Designing a minibinder against a cupin domain protein

The binder covered a patch of strands and adjoining loops on an (S)-ureidoglycine aminohydrolase cupin domain-containing protein from Actinomycetota. This surface mixed proline, leucine and valine side chains with exposed backbone and several glutamates. The 74-residue minibinder met it with helices 1 and 4.

Target sequence: MSTEQTVLDAEALDAGYKPFLVEGAETGELSELIGRAGVRAGVFRVQPREYPDRTPVPYLFETDEYIWVIEGEVHIESKTGQRTVLRAGDSAYFRQGSESTWTFHAPFRKFSVEIETEEAGA

Starting binder: SQMEKEYAEFLISLLEKAFKENPEDLKSIARIKEKLQASPEYADEALKKALELEDPAAKIAAIQLVHVVKKLAQ

A model of the two together, with the target as the first chain:
């Protein structure tokens, strides 16, 4: 009842970026669009100064994730060696369990929707 | 989980690729894996060593390996 919609306008987006940390190391920033439980959505960005440009970053998709690239490009190499380039305007889906390395060409931004599975109880 | 076990092996393969021309580094990576799996309490020490790596790709992979091994120990 109290939350029929949430709007993330440009000012709110910019104010909402928080470091995305792994063991205290920043690998980018996320500005989250808060919605229903079990779904994480928002804009992830990589700025040029956050780590050396063109450094491949390993990534495990712990959820199913849908992606829309807003700015820049990213070069993705899957565990099996398949190479893909996503540029502004491109969309993609990655299945839970997918493993890859991501080489961001900063500045980079993507909108993502991560859908948690109910496998914790299985 | 099995997903996290597979990811740990992926990260190890990336590290081995990064150091393929240095057998002593390859032995060190293998020992780090074995030590973390046997004694998760050494995770902070392993993280300190990972942060000292000069190669950015190797550093990131090693930090993630520490993280995944800590999760597997839970």
């Amino acid at each position: 009842m109290s939350t029929e919609q949430t709007v993330l306008d440009a000012e709110a987006l910019d104010a909402g970026y928080k470091p995305f940390l792994v063991e205290g190391a920043e690998t980018g920033e996320l500005s989250e669009l808060i919605g229903r439980a079990g779904v994480r959505a928002g804009v992830f960005r990589v700025q040029p100064r956050e780590y050396p440009d063109r450094t491949p970053v390993p990534y495990l998709f712990e959820t199913d994730e849908y992606i829309w690239v807003i700015e820049g490009e990213v070069h993705i190499e899957s565990k099996t060696g398949q190479r893909t380039v996503l540029r502004a305007g491109d969309s993609a889906y990655f299945r839970q369990g997918s493993e890859s390395t991501w080489t961001f060409h900063a500045p980079f931004r993507k909108f993502s929707v991560e859908i948690e599975t109910e496998e914790a109880g299985a | 989980s099995q997903m996290e076990k597979e990811y740990a092996e992926f990260l190890i393969s990336l590290l081995e690729k990064a150091f393929k021309e240095n057998p002593e580094d390859l032995k060190s990576i293998a020992r780090i894996k074995e030590k973390l799996q046997a004694s998760p309490e050494y995770a902070d020490e392993a993280l300190k060593k990972a942060l000292e790596l000069e190669d950015p790709a190797a550093k990131i992979a090693a930090i993630q390996l520490v993280h995944v091994v800590k999760k597997l120990a839970q």

All structures and binding outcomes here were computed, and none was measured. Each step made substitutions in the parent sequence, meaning the best design up to that point, and was compared with it. Residues belong to the binder unless identified as the target's.

Step 1. Changing Pro56 to Ser and Gln64 to Phe, both in helix 4, gave a large predicted loss. Pro56 had only grazed target Thr55, but Gln64 had lain against target Pro58 and hydrogen-bonded to its backbone. A phenyl ring cannot make that bond, which may explain why the variant had no reliable placement on the target. The parent sequence was kept.

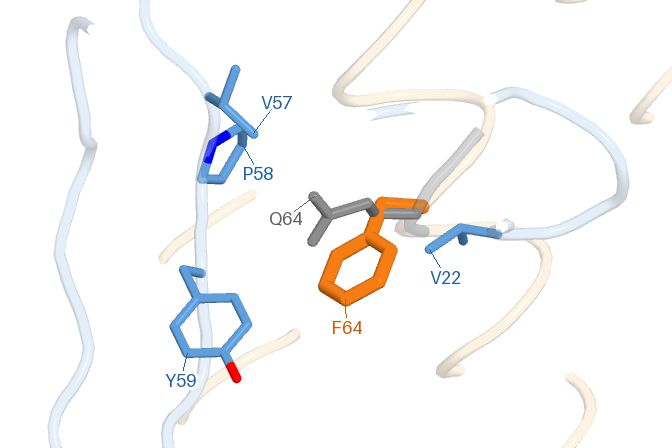
Gln64 to Phe near target Val22, Val57, Pro58 and Tyr59, with the old side chain gray, the new one orange and the target residues blue. Here and below, any dashes link polar atoms that lie close in one sampled model; the discussion ignores those that don't recur across predictions.

Step 2. With Tyr7 to Lys and Lys70 to Arg, predicted binding was reduced, and neither was retained. From helix 1, Tyr7 had contacted target Pro58, Tyr59, Leu60 and Glu99, and hydrogen-bonded to the backbone of Pro58 and Tyr59. Lys7 kept the Leu60 contact and a main-chain bond to Glu99, but otherwise turned to salt bridges with target Glu23 and Glu62. Arg70, in helix 4, lost the lysine's salt bridge to Glu23, and Met3 left target Gly97. The new charge pairs apparently did not repay these losses.

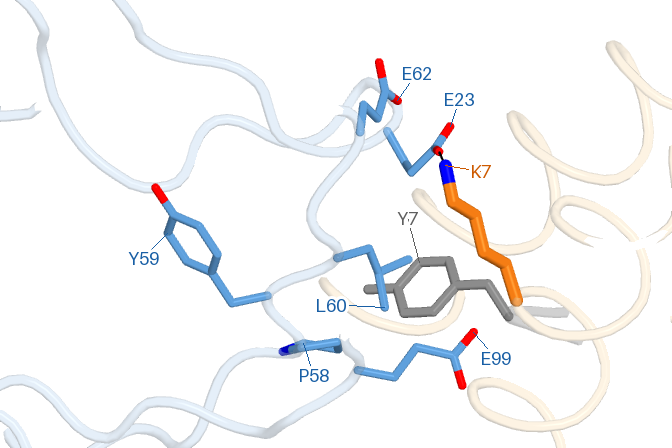
Tyr7 to Lys beside target Glu23, Pro58, Tyr59, Leu60, Glu62 and Glu99.

Step 3. Tyr7 to Phe, Leu14 to Arg and Lys70 to His made predicted affinity fall sharply, and were discarded. No dependable complex emerged. Phenylalanine kept the ring but lacked the hydroxyl for bonding to the target backbone. Arginine put a charge where Leu14, in helix 1, had covered target Pro58 and Thr101, while histidine was a poorer partner for target Glu23. Any of these could have contributed.

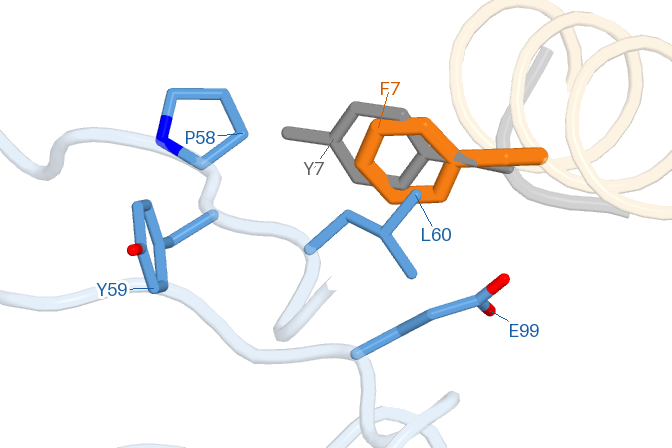
Tyr7 to Phe beside target Pro58, Tyr59, Leu60 and Glu99.

Step 4. Met3 to Asn with Ala57 to Val produced a large predicted loss, so the parent sequence stood. Met3 had reached from the start of helix 1 to target Leu60 and Gly97, and Ala57 had sat against target Pro56. Asparagine is short and polar for the first role, and branched valine may have crowded the second, although the modelled complex was too uncertain to show either effect.

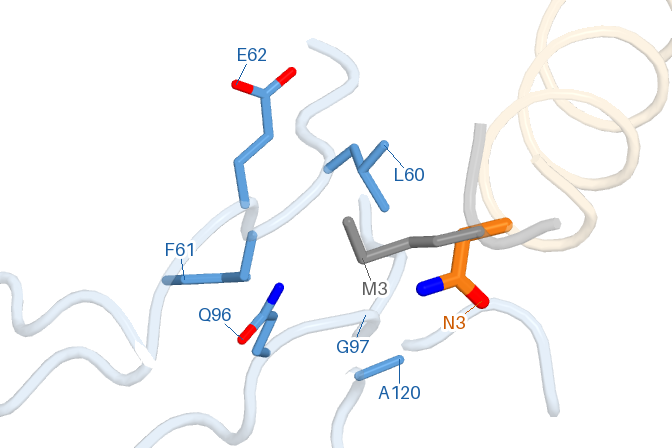
Met3 to Asn near target Leu60, Glu62 and Gly97.

Step 5. Glu4 to Gln, Leu11 to Gln and Lys70 to Tyr greatly reduced predicted binding and were dropped. Removing the charge of Glu4, in helix 1, should have eased repulsion from target Glu62. However, Leu11 had given target Pro58 a nonpolar neighbour, and tyrosine could not replace the salt bridge to target Glu23. With no credible docking left, any benefit at position 4 was hidden.

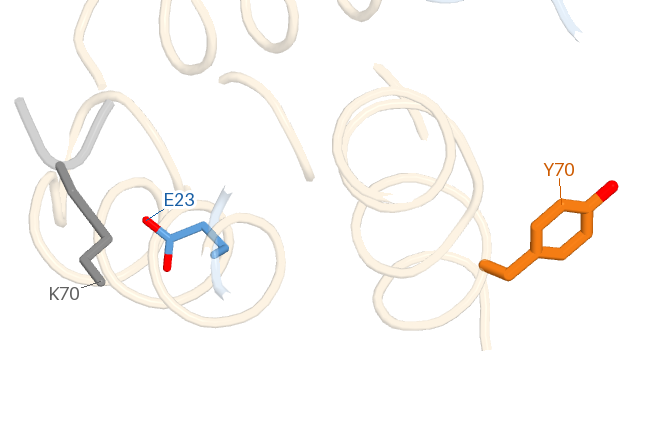
Lys70 to Tyr beside target Glu23.

Step 6. After Phe10 to Arg and Ala61 to Phe, predicted affinity fell steeply, and the parent sequence remained. Phe10, in helix 1, had rested on target Lys79, Glu99 and Ser100, whereas Ala61, in helix 4, had scarcely reached target Pro58. The variant found no settled position. Arginine may have been repelled by Lys79, or the new ring may have lacked room beside Pro58.

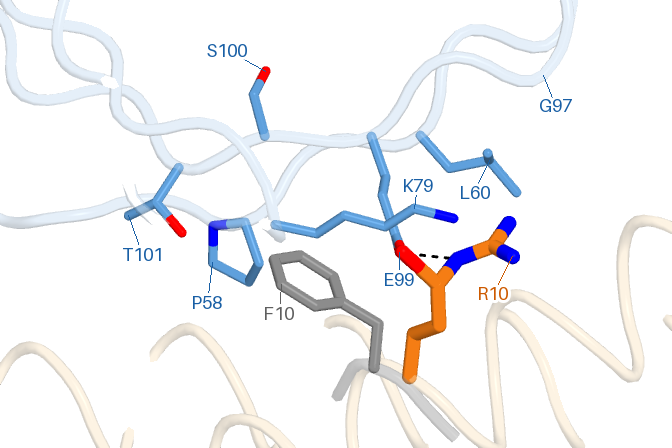
Phe10 to Arg near target Lys79, Glu99, Ser100 and Thr101.

Step 7. Leu14 to Lys and Lys70 to Glu brought another large predicted loss and were set aside. The first placed a charge at the nonpolar contact with target Pro58 and Thr101. The second put an acid where a base had paired with target Glu23. Both were plausible reasons why the binder could no longer be placed with confidence.

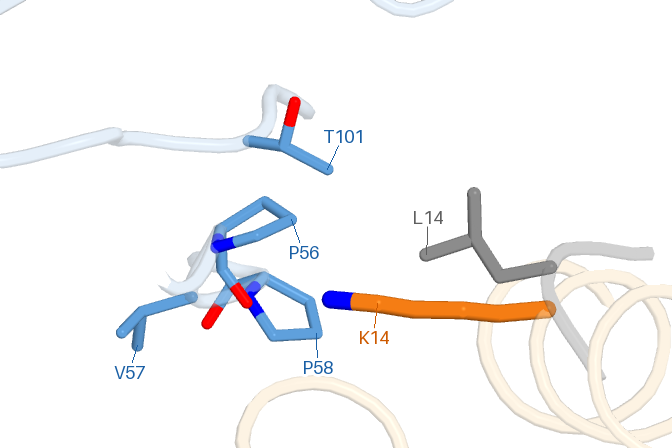
Leu14 to Lys near target Pro56, Val57, Pro58 and Thr101.

Step 8. Predicted binding was much reduced by Glu6 to Phe, Leu47 to Asn and Ala57 to Pro, and none was kept. Glu6, in helix 1, had lain near the like charge of target Glu99, and Leu47, in helix 3, had only brushed target Glu23. Neither looked costly to lose. Proline might have distorted helix 4 where it met target Pro56, but no trustworthy complex was available to check this.

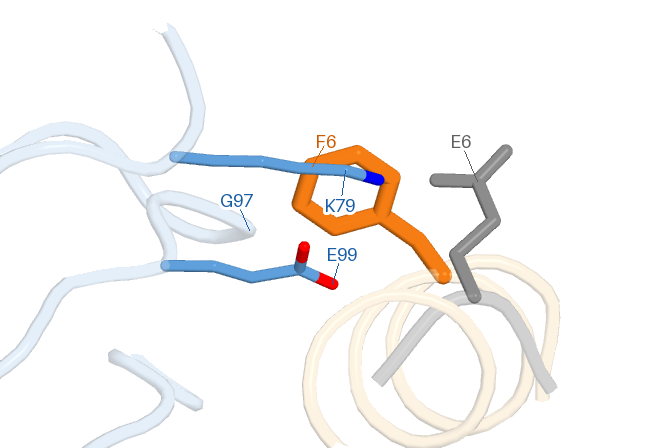
Glu6 to Phe near target Lys79, Gly97 and Glu99.

Step 9. Tyr7 to Met, Phe10 to Met and Lys70 to Phe gave a large predicted loss, leaving the parent sequence in place. The docking became uncertain. Methionine preserved nonpolar character, but offered neither flat rings for the target surface around Pro58 and Glu99 nor the tyrosine's hydroxyl. The salt bridge from position 70 was also removed.

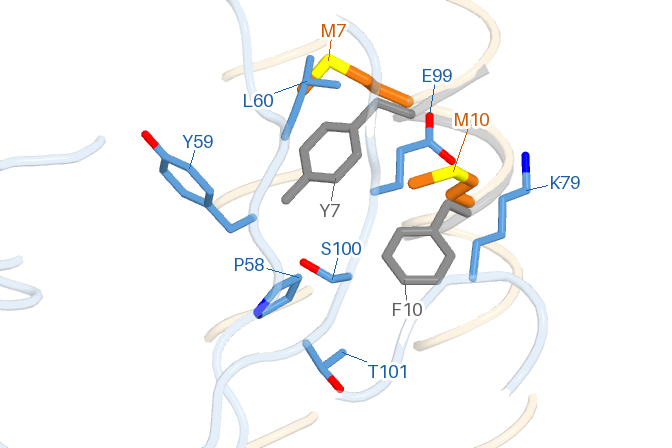
Tyr7 to Met and Phe10 to Met near target Pro58, Tyr59, Leu60, Lys79 and Glu99.

Step 10. Pro56 to Trp with Gln64 to Arg lowered predicted affinity markedly and was not adopted. Tryptophan added bulk at a glancing contact with target Thr55. Arginine can donate hydrogen bonds, but it is charged and longer than the glutamine that had fitted against target Pro58. Either might explain the lack of a well-defined complex.

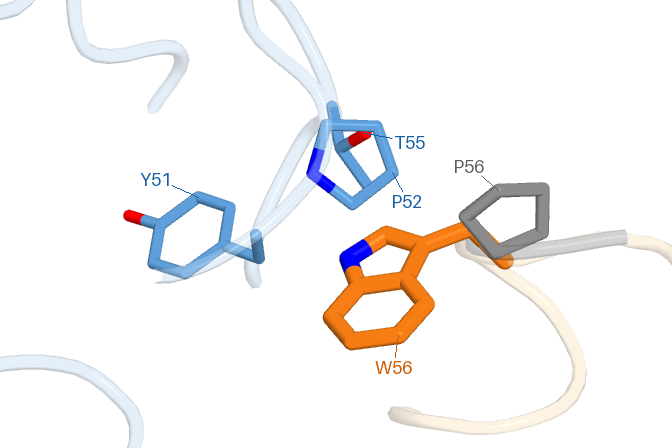
Pro56 to Trp near target Tyr51, Pro52 and Thr55.

Step 11. Tyr7 to Trp, Gln64 to Trp and Lys70 to Phe greatly reduced predicted binding, and the parent sequence was retained. Large rings replaced both side chains that had hydrogen-bonded to the backbone of target Pro58, and target Glu23 lost its lysine partner. No convincing placement resulted, suggesting that added nonpolar area could not stand in for well-positioned polar groups.

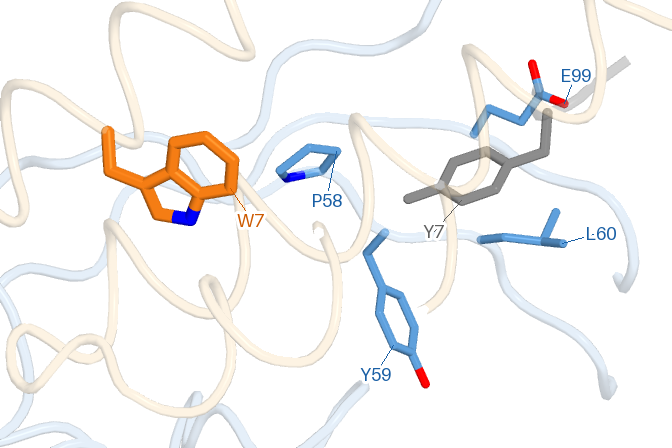
Tyr7 to Trp beside target Pro58, Tyr59, Leu60 and Glu99.

Step 12. Leu26 to Ala and Lys33 to Ile gave a predicted gain, and both entered the parent sequence. These helix 2 positions had no lasting contact with the target before or after. In helix 4, however, Ile63 gained a contact with target Ala25, and Gln64 one with target Val22. A small adjustment of the helical bundle could have been responsible, though neither substitution was tested alone.

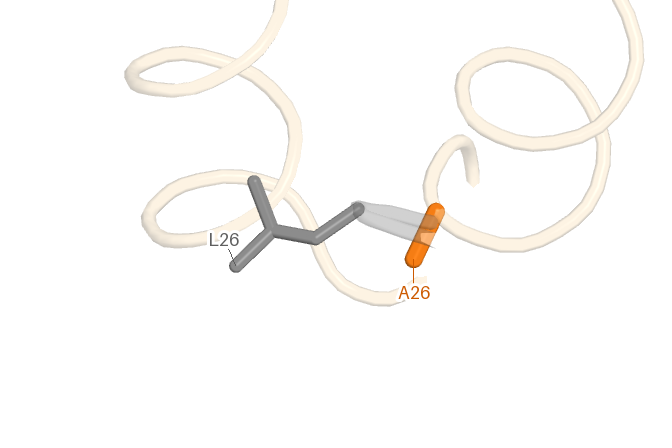
Leu26 to Ala, with no target residue near enough to be drawn.

Step 13. With Glu24 to Asp, Ile33 to Arg and Lys35 to Leu, predicted binding was essentially unchanged, so the parent sequence stayed. All lay in helix 2, away from the target. Leu47 picked up target Glu23, and Ile63 moved from target Ala25 to Val22 and Glu23. Meanwhile Leu14 lost target Thr101 and Gln64 lost Val22. These exchanges appeared to balance.

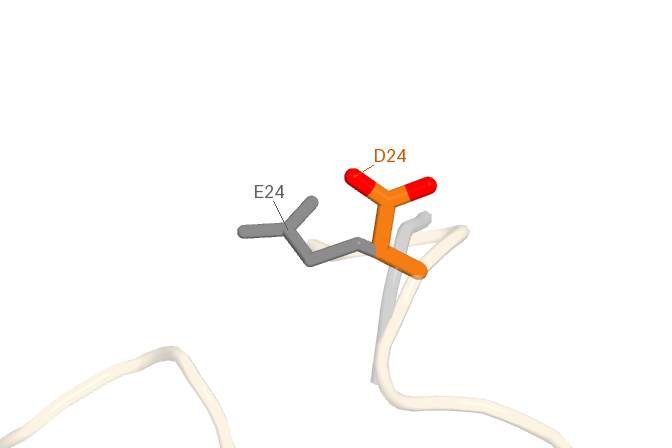
Glu24 to Asp, with no target residue in drawing range.

Step 14. Glu6 to Asp and Phe10 to Ala caused a large predicted loss and were dropped. Aspartate preserved the negative charge near target Glu99, while alanine removed the ring that had covered target Lys79, Glu99 and Ser100. The missing ring seemed the likelier reason that no reliable complex was found.

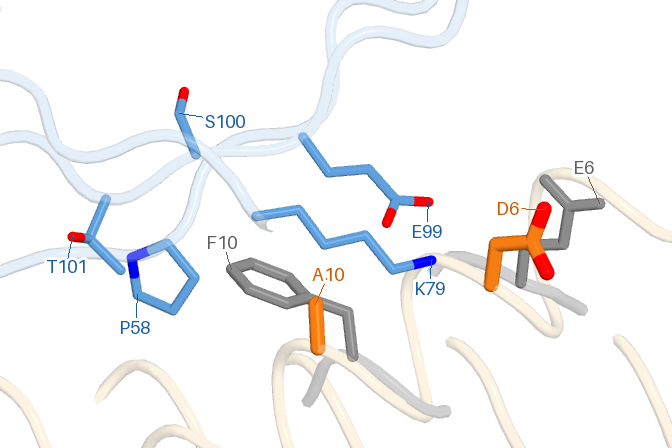
Phe10 to Ala and Glu6 to Asp near target Lys79, Glu99 and Ser100.

Step 15. Predicted affinity rose with Glu4 to His, Glu6 to Asn and Leu47 to Glu, and all were carried forward. Glu4 had sat near the like charges of target Glu23 and Glu62, whereas His4 hydrogen-bonded to Glu62 and lay against target Leu60. Neutral Asn6 only skimmed target Glu99, and Met3 gained a contact with Glu62. Position 47 had no persistent target contact in either form. Relief of repulsion along helix 1 was a reasonable explanation.

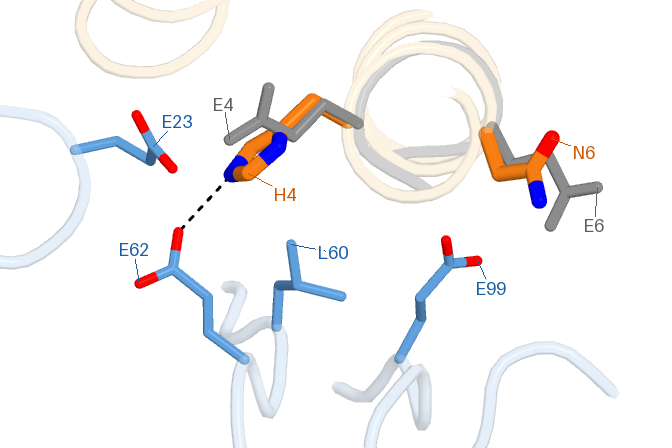
Glu4 to His and Glu6 to Asn near target Glu23, Leu60, Glu62 and Glu99.

Step 16. Phe10 to Met, Leu14 to Met and Val68 to Tyr led to a large predicted loss, and the parent sequence held. Flexible methionines replaced the ring over target Lys79, Glu99 and Ser100 and the branched chain over target Pro58 and Thr101. Tyrosine enlarged the contact point from helix 4 to target Glu23. The binder's position became uncertain, perhaps because shape mattered as well as hydrophobicity.

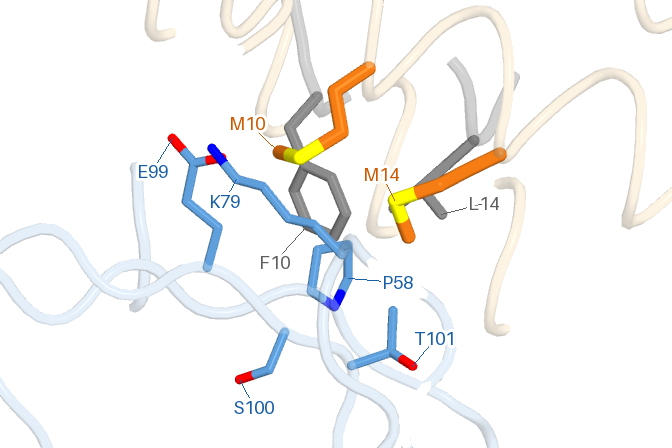
Phe10 to Met and Leu14 to Met near target Pro58, Lys79, Glu99, Ser100 and Thr101.

Step 17. Ser28 to Glu, Lys35 to Leu and His67 to Tyr reduced predicted binding and were not kept. The helix 2 positions, 28 and 35, stayed clear of the target. In helix 4, Tyr67 touched target Glu23 and Gly24 just as histidine had. The contacts therefore did not explain the loss.

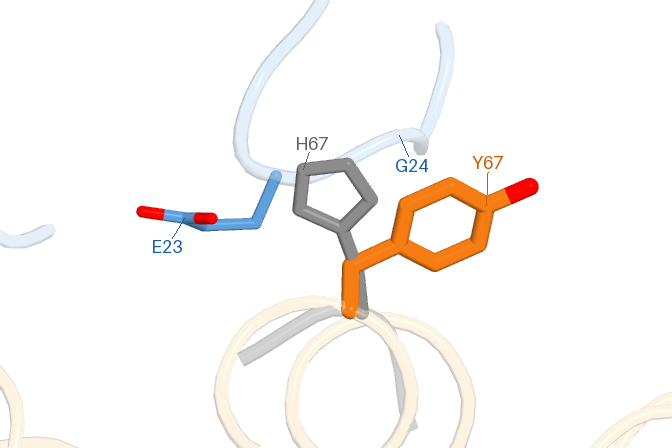
His67 to Tyr beside target Glu23 and Gly24.

Step 18. Tyr7 to Arg and Lys71 to Tyr made predicted affinity fall a long way, and both were discarded. The variant gave up the tyrosine's fit along target Pro58 to Leu60, as well as the salt bridges from Lys71, in helix 4, to target Glu23 and Glu62. It had no dependable docking, so a positive charge at position 7 apparently could not compensate.

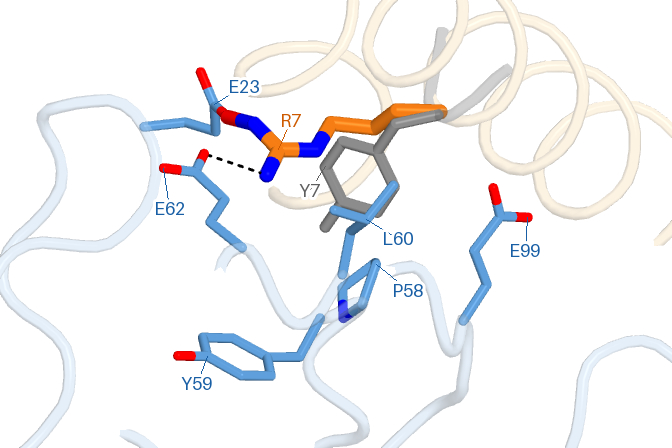
Tyr7 to Arg near target Glu23, Pro58, Tyr59, Leu60, Glu62 and Glu99.

Step 19. Returning His4 to Glu and Glu47 to Leu gave a predicted loss, so the parent sequence was retained. Position 4 lost its contact with target Leu60 and its hydrogen bond to target Glu62, and again set acid beside acid. Position 47 remained out of steady contact. This supported a role for His4, although the paired reversal did not isolate it.

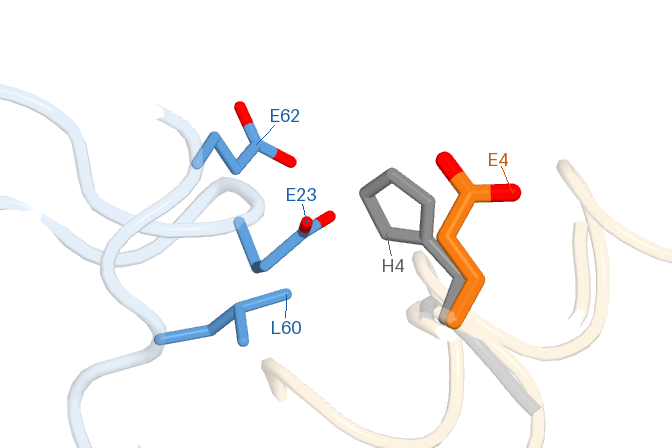
His4 to Glu near target Glu23, Leu60 and Glu62.

The best design was the one from step 15, carrying Glu4 to His, Glu6 to Asn, Leu26 to Ala, Lys33 to Ile and Leu47 to Glu. Its interface was confidently modelled, and its predicted binding was much improved over the start.

Final binder: SQMHKNYAEFLISLLEKAFKENPEDAKSIARIIEKLQASPEYADEAEKKALELEDPAAKIAAIQLVHVVKKLAQ

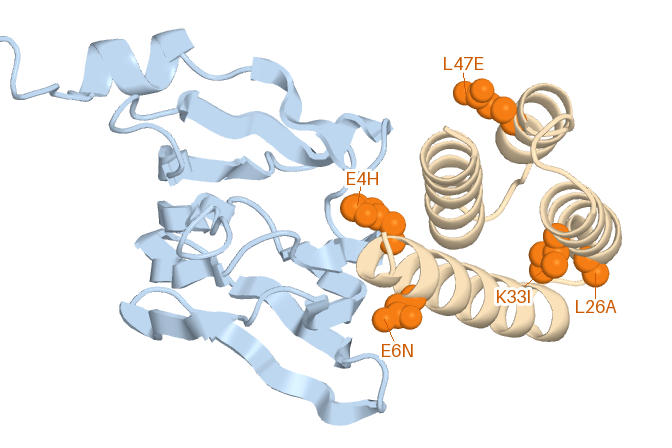
The final complex, with the target pale blue, the binder pale orange and side chains that differ from the start shown as orange spheres.

The predictions favored a binder built around target Pro58. Tyr7 and Gln64 supplied hydrogen bonds to the backbone there, while Leu11, Leu14 and Ile60 surrounded the proline with nonpolar side chains. Phe10 laid a ring over target Lys79, Glu99 and Ser100, Met3 reached target Leu60, and small Ala57 fitted against target Pro56. Every variant that replaced Tyr7, Phe10, Leu14 or Gln64 lost predicted affinity, though always with other substitutions present.

At the acidic edges, the predictions favored neutral or positive partners: His4 for target Glu62, Asn6 near target Glu99, His67 against target Glu23 and Gly24, and Lys71 bridging Glu23 and Glu62. Lys70 was retained but had no steady contact in the final complex. On this evidence, the things to avoid were acids facing the target's glutamates, charges at the nonpolar contacts with Pro58, and bulky rings in place of the side chains that bonded to its backbone.